Mutating a minibinder against a Bacteroides phosphoesterase

The target was a calcineurin-like phosphoesterase domain-containing protein from Bacteroides.

Target sequence: MRYYLEYKMNHSNTFSLSFPEAKTIIVSGDIHGDFNQLVFKLCIQYKLTDTLLIVAGDCGFGFEKKEYYEQMVRRNTKRMNQANNWIVFVRGNHDNPVYFEGTTFSYKRFIAVPDYTILQACNHSILCVGGAISIDRNYRINE

Starting binder sequence: MEKINFNPVNSEEEIKEAIKSAEGIEEYSKEEIERIFEIAKEHLEEYKKERIEKGLDPNKKNYLYVYPEFSKGFVIEGYEGDED

Folding the sequences together gives this model.
Amino acid sequence: MRYYLEYKMNHSNTFSLSFPEAKTIIVSGDIHGDFNQLVFKLCIQYKLTDTLLIVAGDCGFGFEKKEYYEQMVRRNTKRMNQANNWIVFVRGNHDNPVYFEGTTFSYKRFIAVPDYTILQACNHSILCVGGAISIDRNYRINE
Amino acid sequence: MEKINFNPVNSEEEIKEAIKSAEGIEEYSKEEIERIFEIAKEHLEEYKKERIEKGLDPNKKNYLYVYPEFSKGFVIEGYEGDED
């Protein structure tokens, strides 16, 4: 079943999504179509809950038929619901952009967002530019 | 242990610095960078308005984050949310 997102259209005609229940934000780079492995790592291997995962590299959309991605969602939605996790996909340079039009691939726990979408979670705002993604050099993880 | 640091912003100057320091920003056109700035600026204004409506401090900084393109594989980079 497709999830209807609570999109807000602001003055610059961009979309905004809010995840008020998320307690953690994590980031993944390129997954290259390994969607099932991504869910396994998030929910089973690392046992994360209440987590917004943002995929900020090439996702792998467009290398399979549409039904493949729909089956991936159906296969994994129960587990994502139980963990209260979300995955947001930001367009990579090699992804088919059709999937990132805002309504084309938009499910409760799996959302491919348009370029320039703002995500709000954990009192953070994240601008999802698409294509090229930069990191502040002060950004550090477990070092 | 260091926390993951995003670029907290509460002013146009801080937004400019966050955008300017973003890795890979040179791949974007001047027009695209101006669009990013205007979107971030509009969002900051809405963020402050919403905090005022909720009776919260409008000067609590917000974060701007642009995702790393060059993270590889299943890299999990954790960040715990701030409390008000």
């Amino acid at each position: 079943m497709r999830y209807y997102l609570e999109y807000k259209m602001n003055h610059s005609n961009t979309f905004s999504l809010s995840f008020p229940e998320a307690k953690t934000i994590i980031v993944s780079g390129d997954i290259h179509g390994d969607f099932n492995q991504l869910v396994f790592k998030l929910c089973i291997q690392y046992k994360l809950t209440d987590t917004l995962l943002i995929v900020a590299g090439d996702c792998g959309f467009g290398f399979e038929k549409k039904e493949y991605y729909e089956q991936m969602v159906r296969r994994n939605t129960k587990r994502m619901n139980q963990a209260n996790n979300w995955i947001v996909f930001v367009r990579g340079n090699h992804d088919n952009p059709v999937y990132f039009e805002g309504t084309t691939f938009s499910y409760k726990r799996f959302i491919a967002v348009p370029d320039y979408t703002i995500l709000q979670a954990c009192n953070h705002s994240i601008l999802c530019v698409g294509g090229a993604i930069s990191i502040d050099r002060n950004y550090r993880i477990n070092e | 242990m260091e926390k993951i640091n995003f670029n907290p912003v509460n002013s146009e100057e801080e937004i400019k610095e966050a955008i300017k320091s973003a890795e890979g920003i040179e791949e974007y056109s001047k027009e695209e960078i101006e669009r990013i700035f205007e979107i971030a600026k509009e969002h900051l204004e809405e963020y402050k308005k919403e905090r005022i409506e909720k009776g919260l401090d409008p000067n609590k900084k917000n974060y701007l984050y642009v995702y790393p393109e060059f993270s590889k594989g299943f890299v999990i980079e954790g960040y715990e949310g701030d409390e008000d």

All structures and effects on binding described here were computed, and none has been tested by experiment.

The first mutant carried methionine in place of Glu27, serine in place of Glu42 and phenylalanine in place of Gly73, and was predicted to bind less readily than the starting design. No reliable pose emerged. Glu42, in the binder's second helix, had rested against the target's Asn10 and His11 and hydrogen-bonded to Ser12, whereas the two loop residues had only grazed the target. Serine may have been too short for that role, though no single mutation could be blamed.

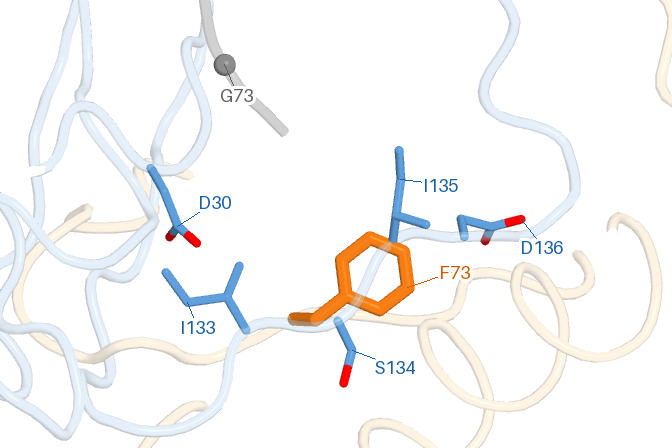
Phenylalanine in place of Gly73, overlaid on the earlier pose near the target's Asp30 and Ile133, with the old residue gray, the new one orange and the target's residues blue. Dashes in these pictures mark polar contacts in a single prediction; the description keeps to bonds found in a majority of the models.

Following the introduction of tyrosine in place of Glu23, lysine in place of Glu46, valine in place of Gly81 and threonine in place of Asp84, the modeled complex showed impaired binding. Its arrangement was again uncertain. Only Gly81, in a loop, had made a firm contact, a backbone hydrogen bond with the target's Lys23. Branched valine allows fewer backbone shapes than glycine, which was one possible cause among several.

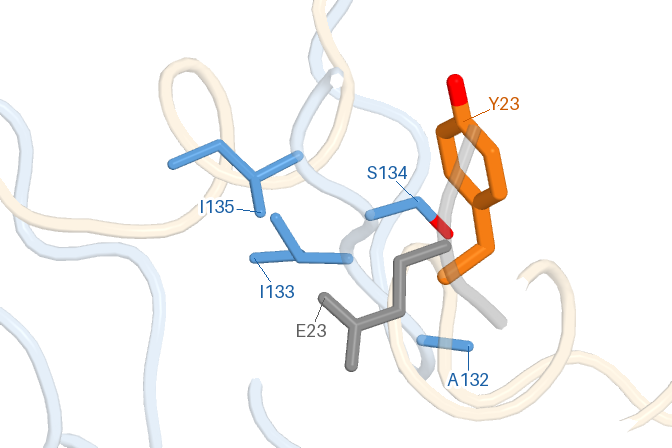
Tyrosine in place of Glu23, overlaid on the earlier pose near the target's Ala132 to Ile135.

For glutamate in place of Lys30, the predicted affinity improved. Neither side chain at this position in the second helix kept a steady hold on the target, so the contacts did not explain the gain. This mutant became the working design.

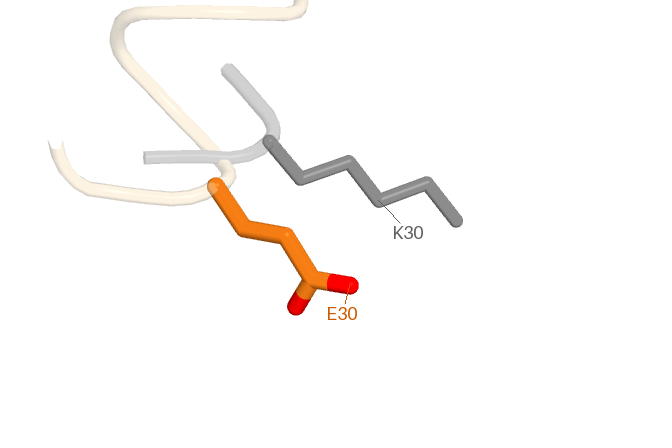
Glutamate in place of Lys30, with no target residue close enough to be drawn.

Given asparagine in place of Val75, the binder was expected to bind far less readily. Val75, in the second strand, had hydrogen-bonded through its backbone to the target's Ser28, and the mutant had no trustworthy pose. Valine favors strands more than asparagine does, so this pairing may have depended on its support in the design as it then stood.

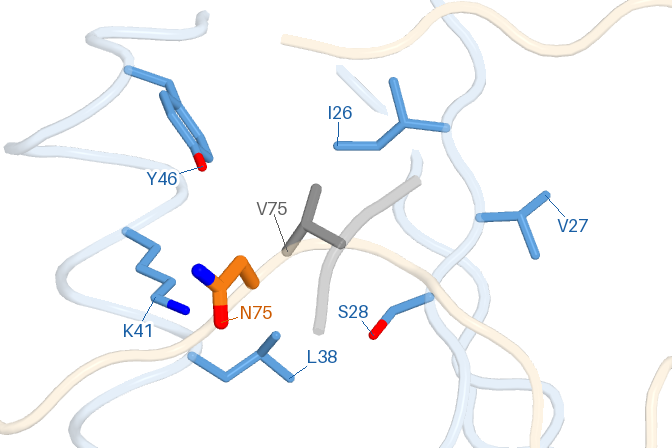
Asparagine in place of Val75, overlaid on the earlier pose near the target's Ile26, Val27 and Ser28.

With serine in place of Asn62, the complex showed severely impaired binding in the prediction. Asn62, in the loop before the first strand, had only brushed the target's Asn123, His124 and Ser125 in the working design. Such light contact did not account for the loss of a dependable pose.

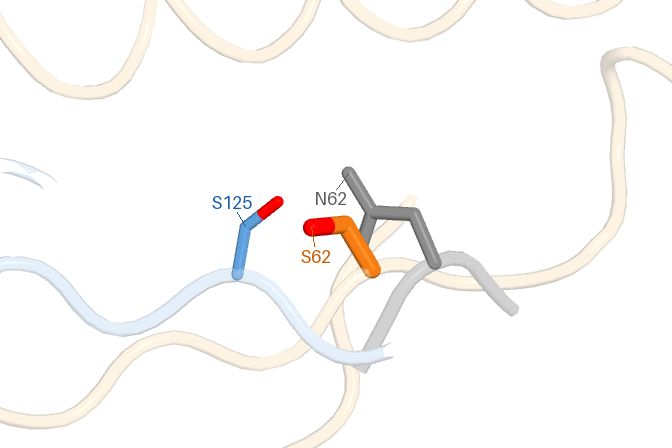
Serine in place of Asn62, beside the target's Ser125.

The next mutant combined isoleucine in place of Tyr65, lysine in place of Glu69 and asparagine in place of Gly81, and its computed affinity was greatly improved. The binder shifted on the target. Glu69, in a loop, had hydrogen-bonded to the target's Asn93 but sat close to the like charges of its Asp30 and Asp58. Lysine removed that repulsion, a plausible benefit, and formed a backbone hydrogen bond with the target's Ala56.

In the first strand, Tyr65 had paired with the target's Ser125 and Leu127, while isoleucine only skimmed Leu127 and Val129. Asn81 lay against the target's Cys122 and hydrogen-bonded to Asn123, where glycine had made little contact. Along the binder's helix, His43 traded the target's Ser125 for Thr14, Tyr47 settled on Ser125, and Glu50 gained a hydrogen bond to Gln120. The mutations could not be credited separately, and all three entered the working design.

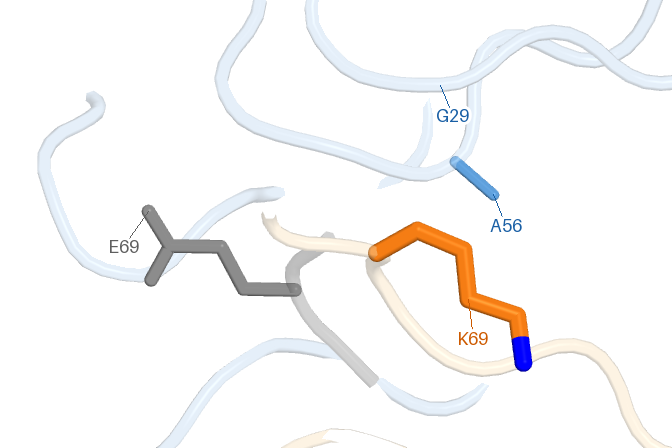
Lysine in place of Glu69 near the target's Gly29 and Ala56, with the old binder overlaid on the new pose.

Bearing threonine in place of Glu27, isoleucine in place of Tyr28, phenylalanine in place of Ile76 and glutamine in place of Glu80, the binder was predicted to bind much less readily. In the binder's loop, position 27 lost its hydrogen bond to the target's Asn93, and position 28 lost one to the backbone of Gly130, as isoleucine has no hydroxyl. Phe76, in the second strand, added the target's Ile26 and Ser28 to an existing contact with Tyr46, while position 80 stayed peripheral. The extra packing apparently did not offset the losses.

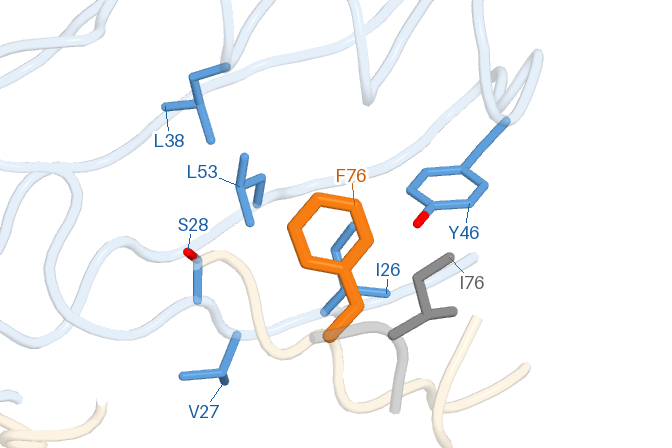
Phenylalanine in place of Ile76, near the target's Ile26, Ser28 and Tyr46.

Following the introduction of proline in place of Ile39, modeled binding was badly impaired. Ile39 had reached from the second helix to the target's Tyr116 and Leu127, and proline kept only Tyr116. The binder's Tyr28, Glu32 and Glu50 also lost hydrogen bonds to the target. Proline lacks the amide hydrogen that a helix needs, so a distorted helix could explain why the damage spread.

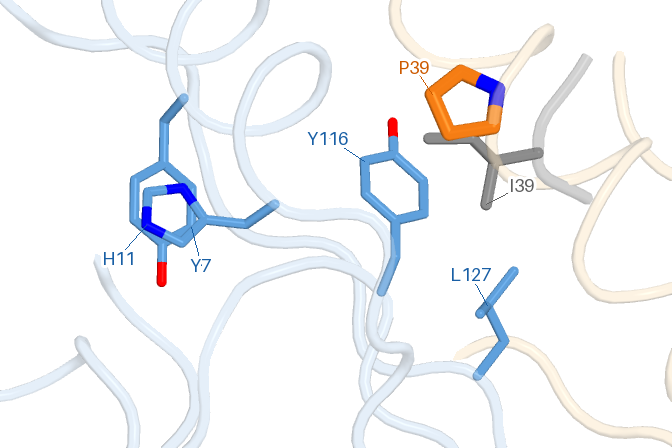
Proline in place of Ile39, near the target's Tyr116 and Leu127.

For isoleucine in place of Glu77, the predicted affinity was heavily compromised. Glutamate, in the second strand, had lightly touched the target's Ile25, Ile26 and Val27, whereas isoleucine met Ile126 in a shifted pose. The binder's Tyr79 lost its backbone pairing with the target's Ile25, and its Phe74 left the target's Lys41. In this setting, the new hydrophobic contact seemed to come at the cost of the strand's alignment.

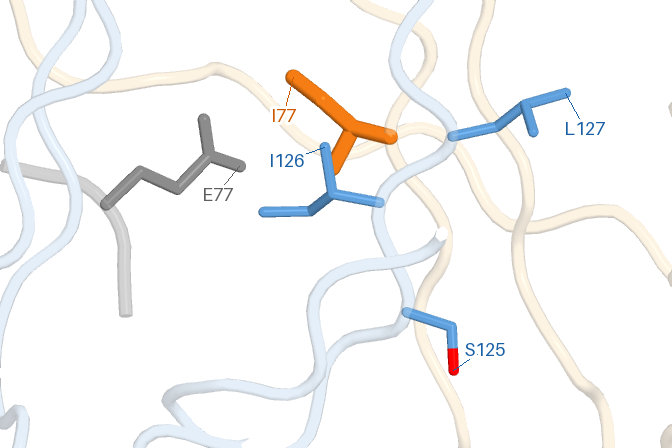
Isoleucine in place of Glu77 near the target's Ser125, Ile126 and Leu127, with the old binder overlaid on the new pose.

With phenylalanine in place of Tyr63, the binder was expected to bind about as before. The ring, in the first strand, stayed on the target's Ser125 but left Leu127, and the binder's Tyr47 lost touch with Ser125. The hydroxyl appeared dispensable, and the working design kept its tyrosine.

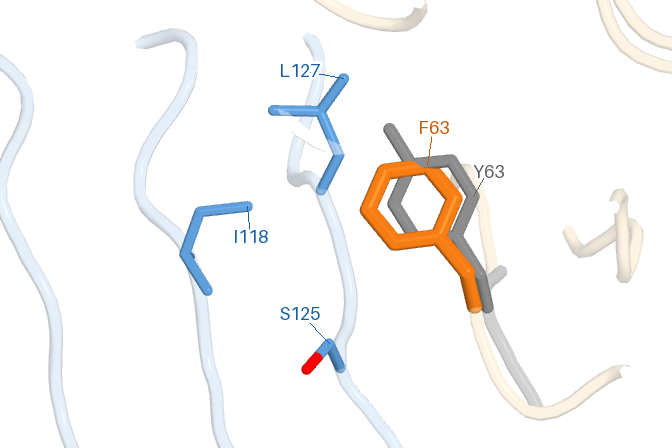
Phenylalanine in place of Tyr63, near the target's Ile118, Ser125 and Leu127.

After lysine was put in place of Glu27, the modeled complex showed essentially unchanged binding. The hydrogen bond to the target's Asn93 gave way to glancing contacts with that residue and its neighbors in space, including Ala132. This suggested that the bond mattered little, and was unlikely by itself to explain the earlier decline of the mutant containing Thr27. Lysine was not adopted.

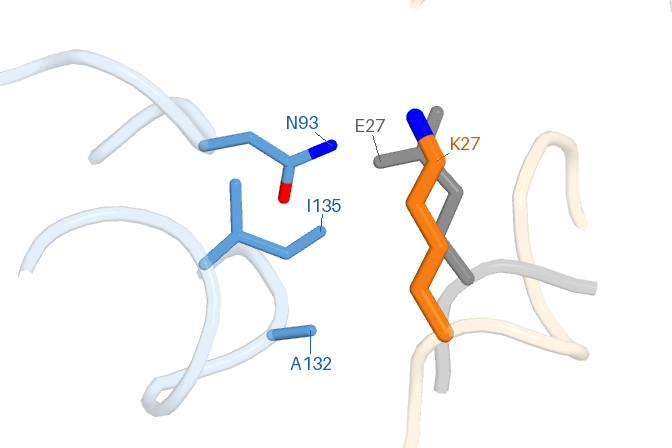
Lysine in place of Glu27, near the target's Asn93, Ala132 and Ile135.

Another mutant had leucine in place of Arg35, valine in place of Leu56, asparagine in place of Glu77 and histidine in place of Glu83, and its computed affinity fell sharply. Leu35, in the second helix, kept arginine's contact with the target's Tyr116 and added Tyr3 and Tyr4. However, loop positions 56 and 83 both let go of the target's Asn123, and the binder's His43 and Glu50 lost Thr14 and Gln120, respectively. Position 77 remained in light contact. Added hydrophobic packing had again accompanied losses elsewhere, with no mutation singled out.

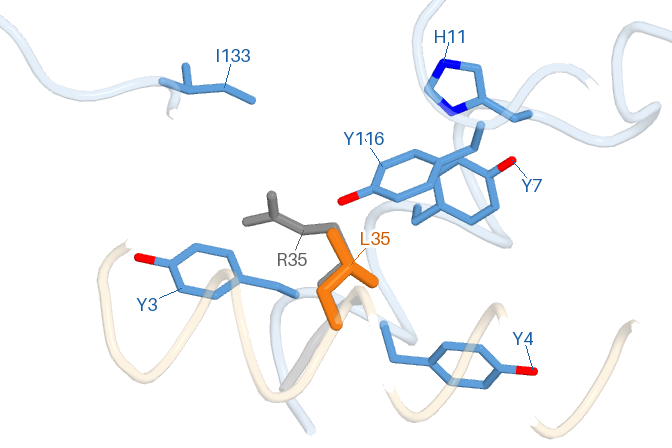
Leucine in place of Arg35, near the target's Tyr3, Tyr4 and Tyr116.

Carrying phenylalanine in place of Tyr67, asparagine in place of Val75 and glutamate in place of Asp82, the binder was predicted to bind much as before. Phe67, in the first strand, preserved the packing on the target's Val129, and Glu82 gained a backbone hydrogen bond to Asn123. The binder's Glu83 left that same residue, and its Glu50 lost the bond to the target's Gln120. Asn75, like the valine it replaced, sat loosely by the target's Val27 and Ser28. It may have been tolerated this time because of the shifted pose or its companion mutations. The working design was unchanged.

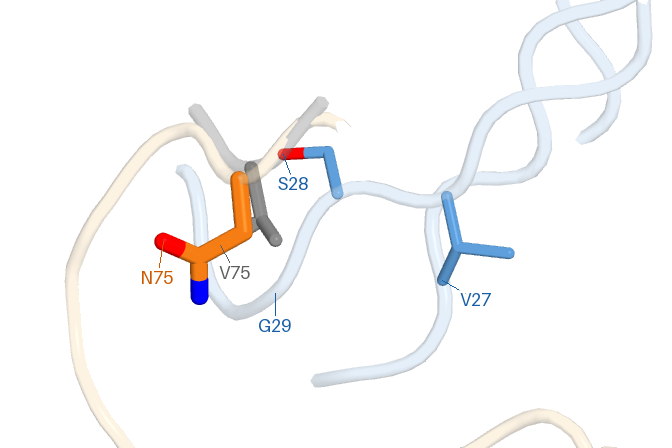
Asparagine in place of Val75, beside the target's Val27, Ser28 and Gly29.

Following the introduction of leucine in place of Phe6, arginine in place of Asn62, asparagine in place of Val75 and isoleucine in place of Glu77, the complex showed improved binding in the prediction. In the second strand, light touches became backbone hydrogen bonds, from Asn75 to the target's Val27 and from Ile77 to its Ile25. Ile77 also nestled against both residues, including the Val27 that the binder's Phe6 had covered and Leu6 no longer reached. The binder's Tyr79 gave up its pairing with the target's Ile25 and moved onto Thr24.

Arg62 lost asparagine's hydrogen bonds to the target's Asn123 and His124, but still leaned on His124 and paired with Ser125, while the binder's Arg51 gained a bond to the backbone of Asn123. Asn75 and Ile77 had each been strongly unfavorable as single mutations, so their value seemed to depend on context, perhaps on a realigned strand. All four mutations passed into the working design.

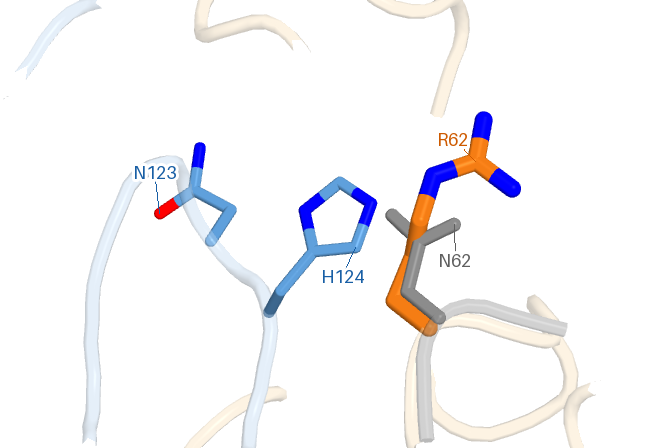
Arginine in place of Asn62, beside the target's Asn123 and His124.

For isoleucine in place of Met1, leucine in place of Gly73, glycine in place of Phe74 and valine in place of Ile76, the predicted affinity was severely compromised. Phe74, in the loop before the second strand, had filled a largely hydrophobic patch that included the target's Ile26, Leu38, Leu42, Tyr46 and Leu53. Glycine offered only a backbone hydrogen bond with the target's Asp30. Leu73 reached the target's Ile31, and Ile1 and Val76 met its Tyr46, with position 1 leaving Leu48. Loss of the ring was the likeliest cause, although it was not tested alone.

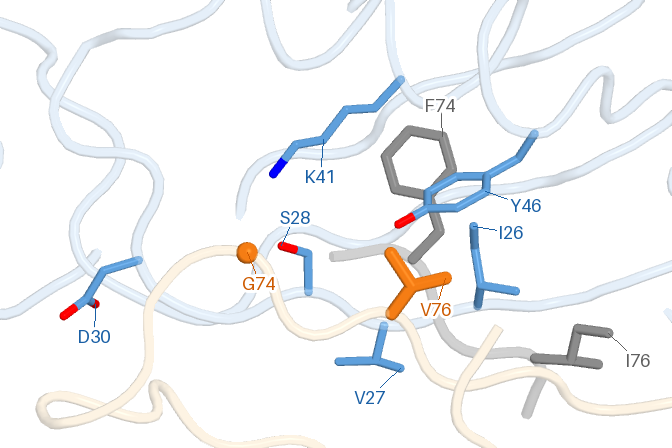
Glycine in place of Phe74 and valine in place of Ile76 near the target's Ile26, Lys41 and Tyr46, with the old binder overlaid on the new pose.

With aspartate in place of Glu27, methionine in place of Arg35, glutamine in place of Lys69 and glutamate in place of Asp84, the binder was expected to bind far less readily. It could not be placed with confidence. Glu27 had bonded to the target's Asn93 and Arg35 had lain on its Tyr116, while Lys69 had made slight contact and Asp84 none that lasted. The mutant was more negatively charged, which might have mattered near the target's Asp30 and Asp58, but the cause remained unresolved.

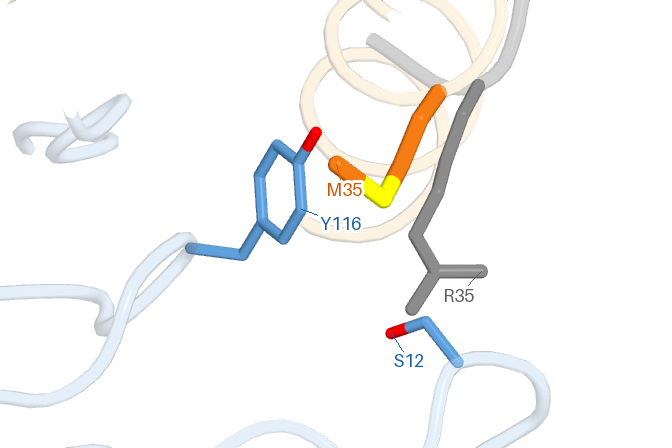
Methionine in place of Arg35, overlaid on the earlier pose near the target's Ser12 and Tyr116.

The best design overall was the mutant that brought in Leu6, Arg62, Asn75 and Ile77 on top of Glu30, Ile65, Lys69 and Asn81. It was predicted to bind far better than the starting design, with a confidently modeled interface.

Final binder sequence: MEKINLNPVNSEEEIKEAIKSAEGIEEYSEEEIERIFEIAKEHLEEYKKERIEKGLDPNKKRYLIVYPKFSKGFNIIGYENDED

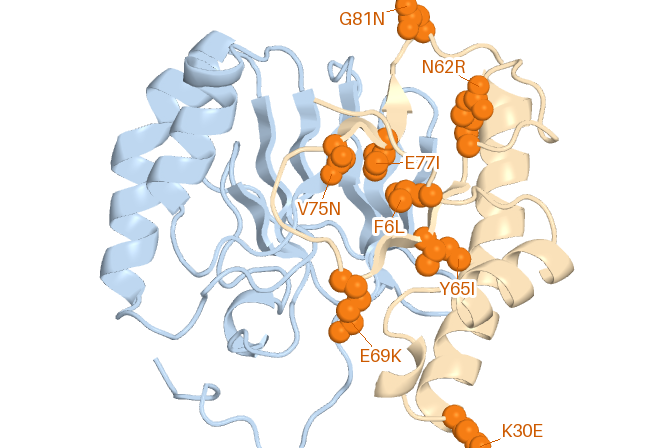
The whole final complex, with the target pale blue, the binder pale orange and the side chains that differ from the start as orange spheres.

The predictions favored a binder that paired its backbone with two stretches of the target: binder positions 62, 64 and 66 with Ser125 to Val129, and positions 75, 77, 78 and 80 with Lys23 to Val27. Around this framework, they favored a large hydrophobic ring at binder position 74 for the patch around the target's Leu38, Leu42 and Tyr46, and aliphatic side chains at 36 and 39, on an intact helix, for the target's Tyr116, Leu127 and Val129. Tyrosine or phenylalanine served at binder positions 63 and 67. Polar groups completed the interface, with the binder's Tyr28 bonding to the target's Gly130, His43 to Thr14, and Glu50 forming a salt bridge with Lys8.

The models argued against proline at binder position 39, serine at 62 and, less directly, glycine at 74 or an acidic side chain at 69, near the target's aspartates. They also gave little reason to add hydrophobic contact at the expense of strand pairing. Asparagine at 75 and isoleucine at 77 were favored only in combination with other mutations, so substitutions along that strand were best judged together.